The target is bacterial 2-C-methyl-D-erythritol 2,4-cyclodiphosphate synthase.

Target sequence: MKKIRIGQGFDIHQLAAGRELVIGGVTIPYEKGLLGHSDADVLLHALCDALLGAAALGDIGKHFSDTDARYKDIDSRKLVCKVHRLLAETGYRVVNIDATIIAQAPKMAPHISGMIANIAQDLAMPAGNINIKAKTAEKLGAVGRGEGIVAEVVCLIANSDEGEAQP

Starting minibinder, 66 residues: GAEENNQIQIGLLELAIGIYDYNIALLGRLARETGSDDAAEIVRRIVAKNKERRAEAQADLDMRRQ

This is the structural model for those sequences.
Amino acid sequence: MKKIRIGQGFDIHQLAAGRELVIGGVTIPYEKGLLGHSDADVLLHALCDALLGAAALGDIGKHFSDTDARYKDIDSRKLVCKVHRLLAETGYRVVNIDATIIAQAPKMAPHISGMIANIAQDLAMPAGNINIKAKTAEKLGAVGRGEGIVAEVVCLIANSDEGEAQP
Amino acid sequence: GAEENNQIQIGLLELAIGIYDYNIALLGRLARETGSDDAAEIVRRIVAKNKERRAEAQADLDMRRQ
Repeated sequence: MKKIRIGQGFDIHQLAAGRELVIGGVTIPYEKGLLGHSDADVLLHALCDALLGAAALGDIGKHFSDTDARYKDIDSRKLVCKVHRLLAETGYRVVNIDATIIAQAPKMAPHISGMIANIAQDLAMPAGNINIKAKTAEKLGAVGRGEGIVAEVVCLIANSDEGEAQP
Repeated sequence: GAEENNQIQIGLLELAIGIYDYNIALLGRLARETGSDDAAEIVRRIVAKNKERRAEAQADLDMRRQ
């Protein structure tokens, strides 16, 4: 019997001058970028948390410590690939992903297809099983003032059944 | 400056705490209402992680407001 598991991840990062803005593995032209130890890709970090949580493997901080020099300025797509490998080793595959980005600026819509393509590649899954939504904060609060960006991800994973791919 | 960045962090921490509280309430309800013990256990682990991160965020917020 296939078992389905839910995962949820959430991340928030401050916007600041002097950094590139990278979301979903896409470098987005903007005057500010997100602060963090890695490339601070808020969407991919939330995604890693969701996937690890679904597999009961903890969270991104357990696996990719922000005090470990190996992960300083690392491309967060490499973290997604490592999480995918952990899921596969534990006997899980990703079923679908539904994500929300909350950012007042810049506009996310032109970049969403690139984000989906990156995630589909890194997780070896169909792009049609990935949905990404963007919303503003209606100019309210820290996100509405352009001070930070939020991402939330929900996912389903299922056990792979070791004989399913190649009898 | 340092004080402006501190105020930005305070606002982001307040937002994060609100989101953790929302997730805890929503996922706590899901864990109680699902008919699957395996699914309920996974959801309870997610709730526990949200509680832990909320506590860390609250401690940081308390320090910054001194």

Every structure and outcome here is computed, so the verdicts reflect predicted interfaces rather than measured affinities.

## Variant 1: I8R

With I8R, predicted affinity falls relative to the starting design, which is the parent until a variant improves on it. Binder Ile8, on helix 1, rests against target Gln14 and Glu147. Arginine could in principle pair with that glutamate, but the variant has no reliable bound structure to show such a pair. Losing a compact hydrophobic contact may outweigh any benefit from the charge.

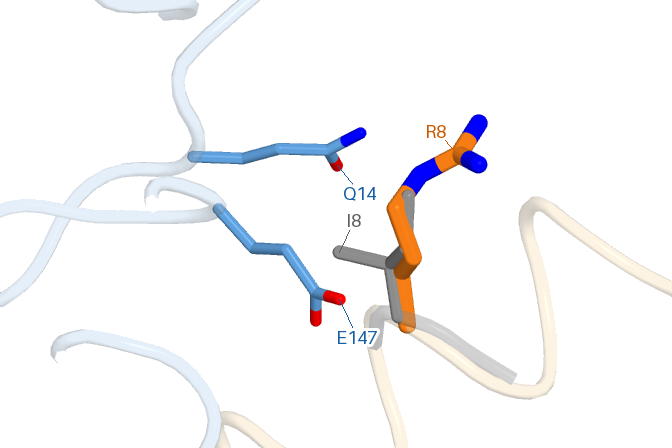
I8R beside target Gln14 and Glu147, with the old side chain in gray, the new one in orange and target residues in blue. Here and below, any dashes link polar atoms that lie close in one sampled model; a bond that most other predictions lack is treated as absent in the text.

## Variant 2: I8L

I8L is also predicted to weaken binding. Leucine matches isoleucine in size and hydrophobicity but branches farther from the backbone. Its placement against target Gln14 and Glu147 is uncertain, though the result suggests that shape matters here as well as hydrophobicity.

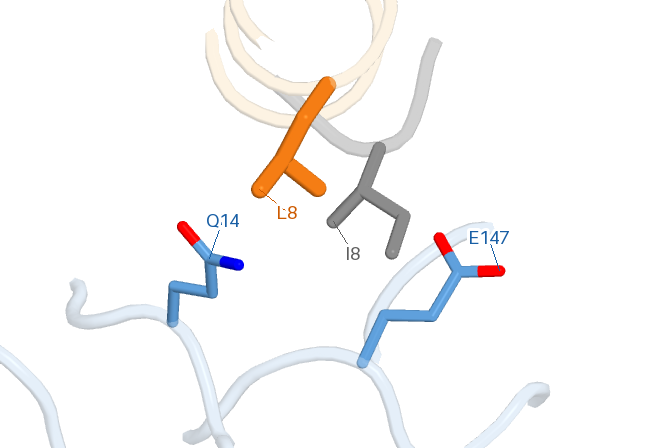
I8L with target Gln14 and Glu147.

## Variant 3: Q9L+A16V

Q9L+A16V is a poorer predicted binder than the parent. On the parent's helix 1, Gln9 hydrogen-bonds to target Gln14 and Ala16 lies against target Phe10. Leucine cannot make that hydrogen bond, and valine needs more room than alanine. Either could hurt, and neither the paired edits nor the uncertain complex can separate them.

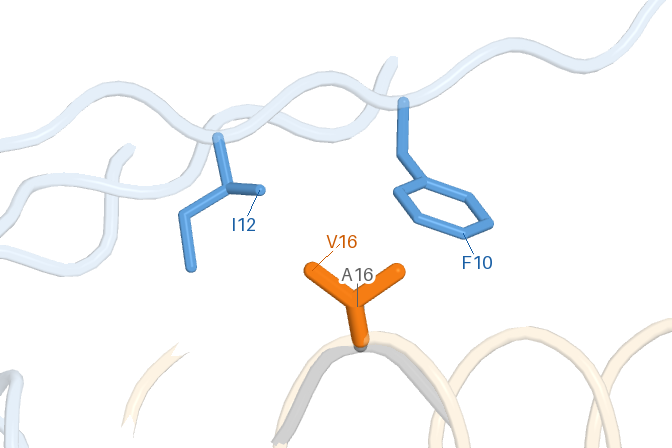
The A16V edit of this pair, with target Phe10 and Ile12.

## Variant 4: L12I

L12I is predicted to be damaging. Binder Leu12, on helix 1, fits among target Ile12, Gln14 and Ala142, bridging a strand and a helix. Isoleucine puts more of its bulk near the backbone and may fill that space less well. This is an inference, since the variant cannot be placed on the target with confidence.

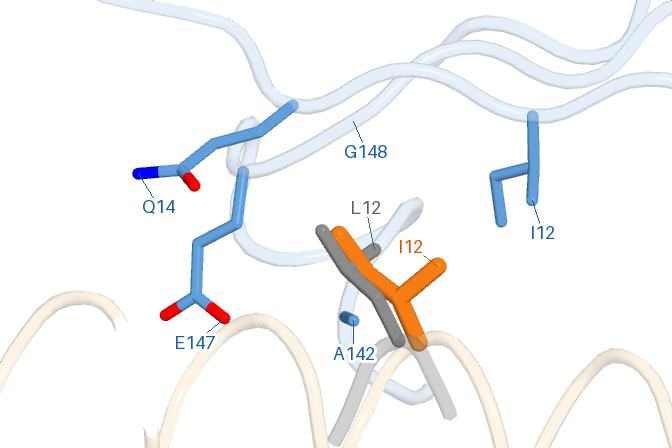
L12I among target Ile12, Gln14, Ala142, Glu147 and Gly148.

## Variant 5: D38M

Predicted affinity falls with D38M. Binder Asp38, on helix 2, forms a salt bridge with target Lys3, which neutral methionine cannot reproduce. The lost charge pair is a plausible cause, although the model leaves methionine's own contacts unresolved.

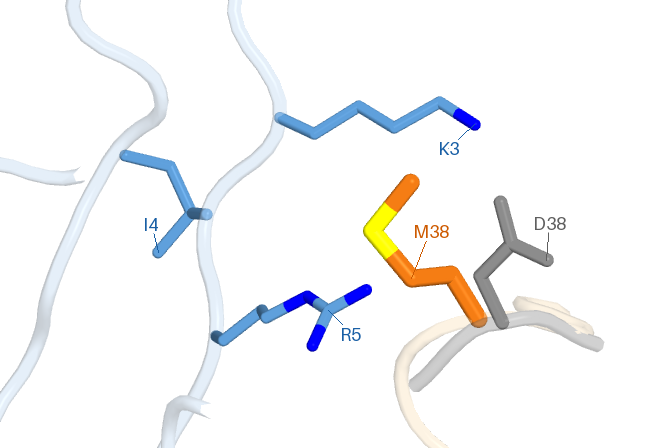
D38M laid onto the parent's pose, with target Lys3, Ile4 and Arg5.

## Variant 6: L27A+N50L

The L27A+N50L variant is predicted to bind more weakly. Both binder positions face target Gln8: Leu27 presses against it from helix 1, and Asn50 just reaches it from helix 2. The edits remove bulk on one side and a polar amide on the other. No dependable binding mode emerges, and the loss cannot be assigned to either edit alone.

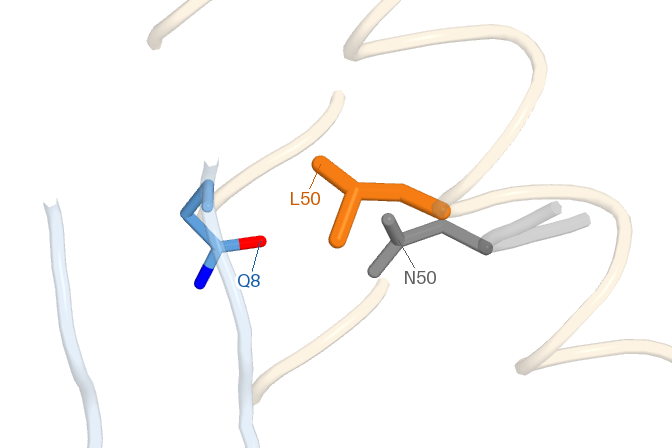
The N50L edit of this pair, with target Gln8.

## Variant 7: I19A

I19A is predicted to weaken binding. Binder Ile19, on helix 1, contacts the ring of target Phe10, and alanine offers that ring much less nonpolar surface. The variant's bound geometry is uncertain, but this parent may have nothing to make up for the missing bulk.

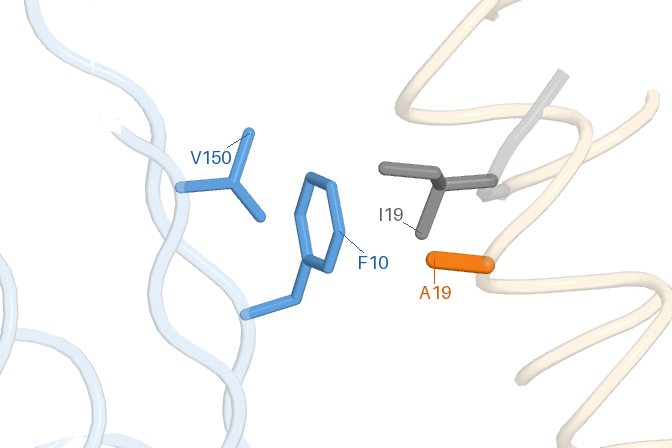
I19A with target Phe10 and Val150.

## Variant 8: A16V

On its own, A16V lowers predicted affinity. The methyl group of binder Ala16 already touches target Phe10, so valine may crowd the ring, and it also suits a helix less well. There is no trustworthy structure to distinguish these explanations. This edit could account for the loss in variant 3, leaving the effect of Q9L unknown.

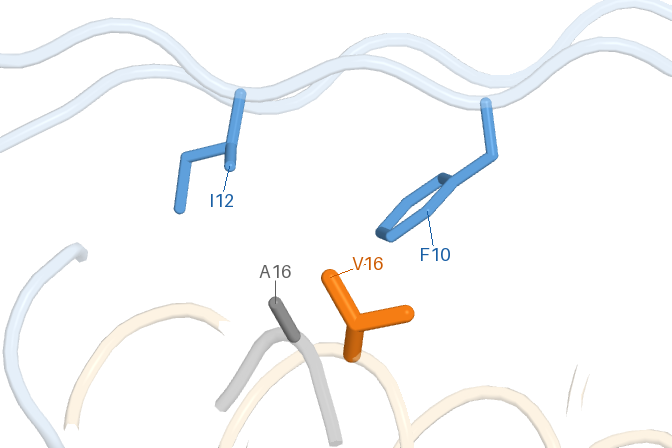
A16V with target Phe10 and Ile12.

## Variant 9: D37E

D37E is predicted to be tolerated, with essentially no change in binding. Neither aspartate nor glutamate at this helix 2 position makes a lasting contact with the target, and the charge is preserved. The edit is not carried forward, so the starting design is still the parent.

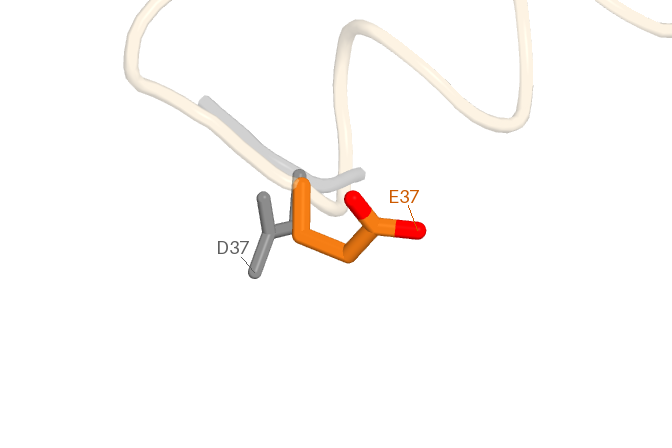
D37E, with no target residue close enough to be drawn.

## Variant 10: L27Y

Predicted affinity rises with L27Y, and this variant becomes the parent. Binder Tyr27 lies against target Gln8 as leucine did, and its flat ring may be a better surface for the glutamine side chain. Binder Ile46 now contacts Gln8 too, so both helices enclose it. Binder Glu52 also comes close to target Asp59, a potentially repulsive pairing that does not cancel the gain.

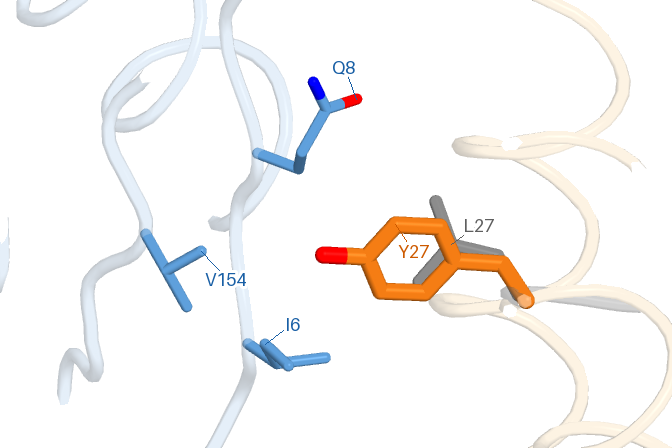
L27Y with target Ile6, Gln8 and Val154.

## Variant 11: V43Y

V43Y makes a poorer predicted binder than the new parent. Binder Val43, on helix 2, only grazes target Ile6, and tyrosine makes no consistent target contact in its place. A large ring is added without finding a partner, but so small a contact change does not really explain the loss.

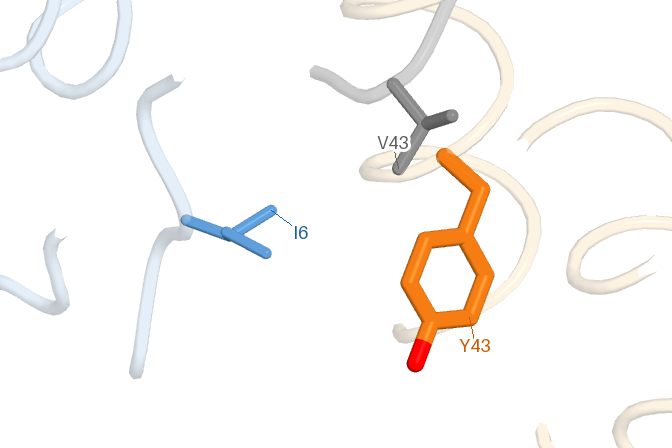
V43Y with target Ile6.

## Variant 12: L12T

With L12T, predicted affinity falls sharply. In this parent, binder Leu12 touches target Gly148 as well as Ile12, Gln14 and Ala142. Threonine is shorter and polar, so it probably leaves this largely nonpolar site underfilled, and the model no longer settles on a convincing complex. Both replacements tried here branch next to the backbone, which suggests that leucine's reach matters.

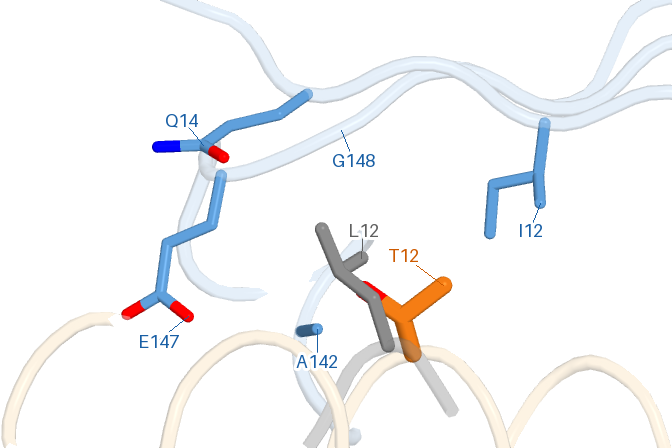
L12T among target Ile12, Gln14, Ala142, Glu147 and Gly148.

## Variant 13: L15Y

L15Y is predicted to strengthen binding and joins L27Y in the parent. Binder Leu15, on helix 1, contacts target Ile12 and Val143. Tyrosine keeps Val143 and exchanges Ile12 for Val150. The longer aromatic side chain may span the hydrophobic surface between the target's helix and strand more effectively.

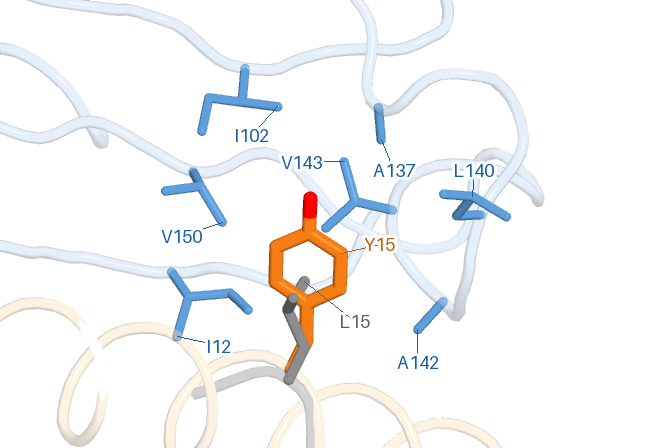
L15Y with nearby target residues, including Ile12, Val143 and Val150.

## Variant 14: I19A

On the parent carrying Tyr15 and Tyr27, I19A raises predicted affinity and is kept. Binder Ala19 still touches target Phe10, and binder Tyr15 now reaches that ring as well. The gain comes despite the loss of a hydrogen bond from binder Lys49 to the backbone of target Gln8.

The same edit is predicted to be damaging in variant 7, where position 15 is leucine. Positions 15 and 19 are about one helical turn apart, so a likely explanation is that trimming residue 19 pays off when a larger neighbor can use the space. An edit's value can reverse as its surroundings change.

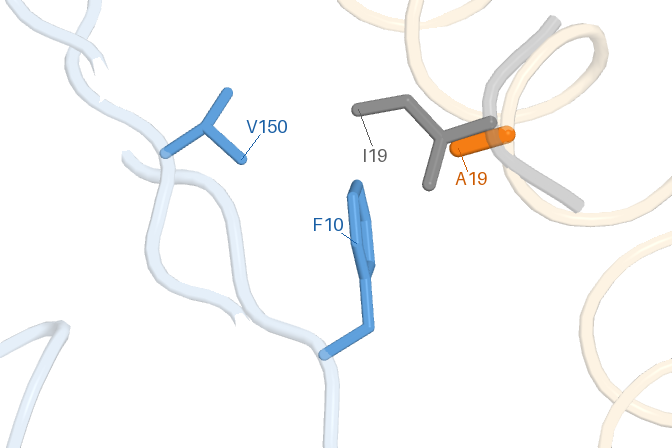
I19A with target Phe10 and Val150.

## Variant 15: N50M

The N50M variant is predicted to bind far more weakly. In this parent, binder Asn50 hydrogen-bonds to target Gln8. Methionine still touches Gln8 but lacks the amide that makes the bond, and the contact between binder Tyr15 and target Phe10 also disappears. The polar interaction may help seat the whole binder in a way that nonpolar contact cannot.

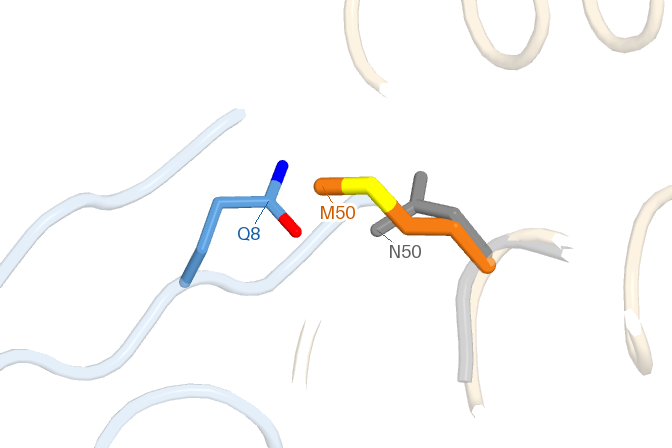
N50M with target Gln8.

## Variant 16: I42V

I42V leaves predicted affinity about the same. At this helix 2 position, both isoleucine and valine rest against target Arg5 and Ile6, so isoleucine's extra carbon seems to contribute little. The parent keeps Ile42.

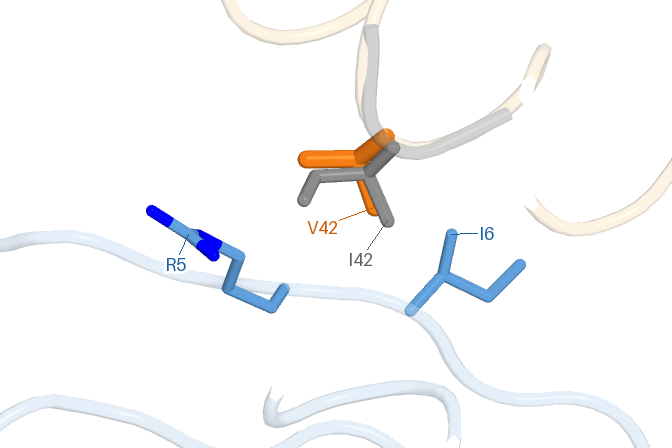
I42V with target Arg5 and Ile6.

## Variant 17: Q9H

Q9H is predicted to be damaging. Binder Gln9 hydrogen-bonds to target Gln14, whereas histidine only brushes it, and binder Tyr15 again loses touch with target Phe10. Histidine can form hydrogen bonds, but its rigid ring may not put a donor or acceptor where the flexible glutamine does.

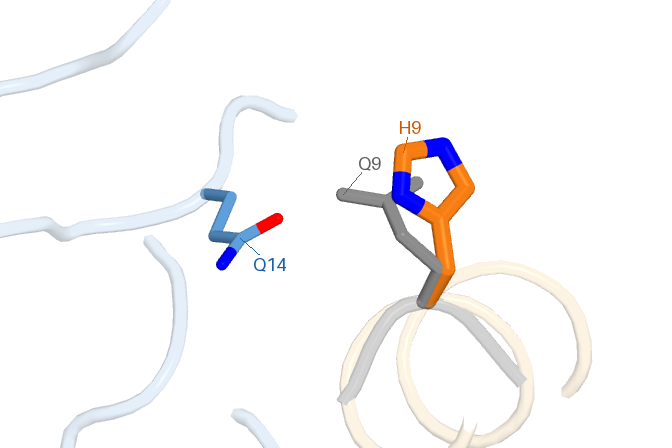
Q9H with target Gln14.

## Variant 18: I42S+V43Y

I42S+V43Y is a better predicted binder, and both edits pass into the parent. Where binder Ile42 leans on target Arg5 and Ile6, Ser42 keeps the Ile6 contact and adds a hydrogen bond to its backbone. Binder Tyr43 now sits against Ile6, which Val43 scarcely reaches.

An available backbone group on a strand is a good partner for a small hydroxyl side chain, and the smaller residue may also let the tyrosine approach. V43Y alone lowers predicted affinity in variant 11, but that parent also differs at positions 15 and 19, so the comparison does not divide the credit.

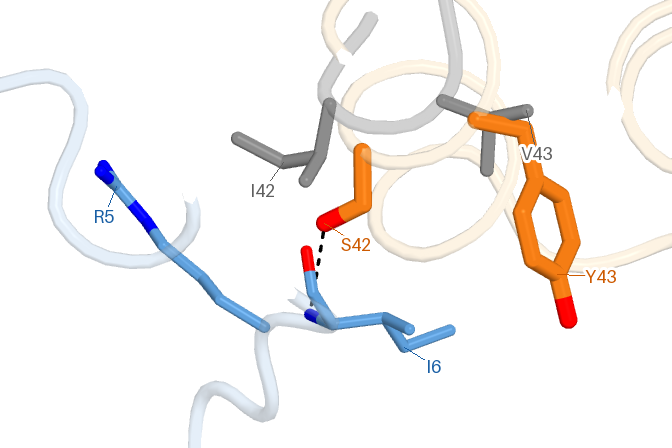
I42S+V43Y with target Arg5 and Ile6.

## Variant 19: S42V

Predicted affinity falls with S42V, so Ser42 stays. Valine still touches target Ile6 but has no hydroxyl to bond to its backbone. Binder Asn23 also loses its hydrogen bond to target Glu152, and binder Asp38 and Ile46 lose their packing against target Lys3 and Ile6, respectively. Binder Lys49 regains its bond to the backbone of target Gln8, which does not make up the difference.

Since Tyr43 is unchanged, this variant isolates a preference for serine over valine in this background. The scattered contact changes suggest that Ser42 helps set how the binder sits on the target.

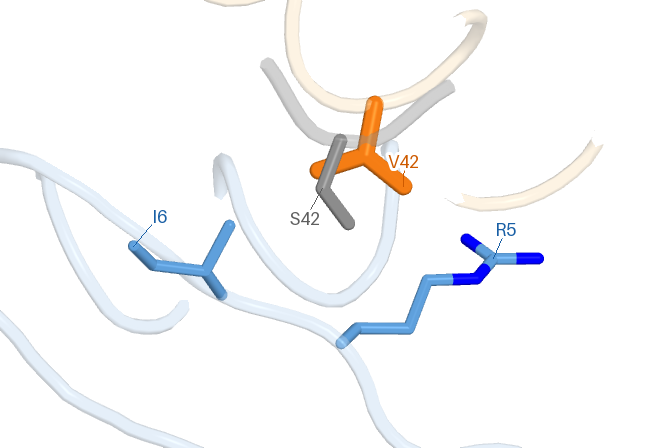
S42V with target Arg5 and Ile6.

## The final design and what the predictions favor

The best design is variant 18, which carries L15Y+I19A+L27Y+I42S+V43Y and is predicted to bind far more tightly than the start.

Final sequence: GAEENNQIQIGLLEYAIGAYDYNIALYGRLARETGSDDAAESYRRIVAKNKERRAEAQADLDMRRQ

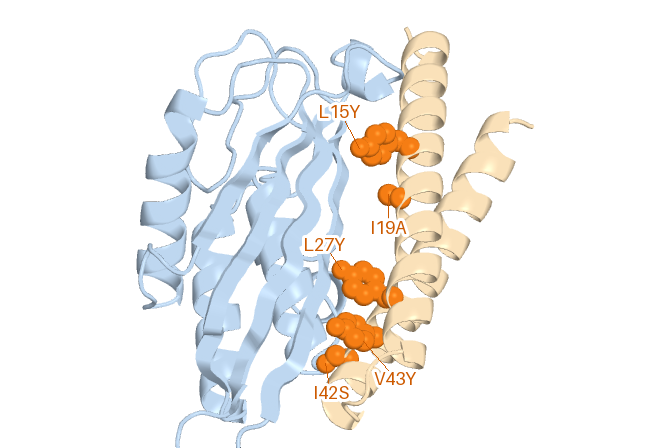
The whole final complex, with the target in pale blue, the binder in pale orange and the side chains that differ from the start as orange spheres.

This complex is modelled with confidence. Along binder helix 1, the predictions favor closely fitted nonpolar contacts: Ile8 against target Gln14 and Glu147, Leu12 between target Ile12 and Ala142, and Tyr15 across target Phe10, Ile12, Val143 and Val150. Binder Ala16, Ala19 and Tyr20 complete the surface around Phe10, with alanine at 19 favored only in the background containing Tyr15 and Tyr27. Hydrogen bonds flank this patch, from binder Asn5 and Gln9 to target Gln14 and from binder Asn23 to target Glu152.

Along the target strand from Ile6 to Gln8, the favored arrangement combines packing by binder Tyr27, Tyr43 and Ile46 with hydrogen bonds from the short polar side chains of Ser42 and Asn50. Aspartate is preferred to methionine at binder position 38, near target Lys3. Binder Lys49 and Arg53 form salt bridges with target Asp59, and Arg53 also with target Asp49, although no variant tests these two positions.

The predictions argue against arginine or leucine at binder position 8, side chains branched next to the backbone at 12 or 16, and replacements that give up the hydrogen bonds at 9, 42 or 50. They also favor judging neighbors together: Tyr15 with a small residue at 19, and Tyr43 with serine at 42.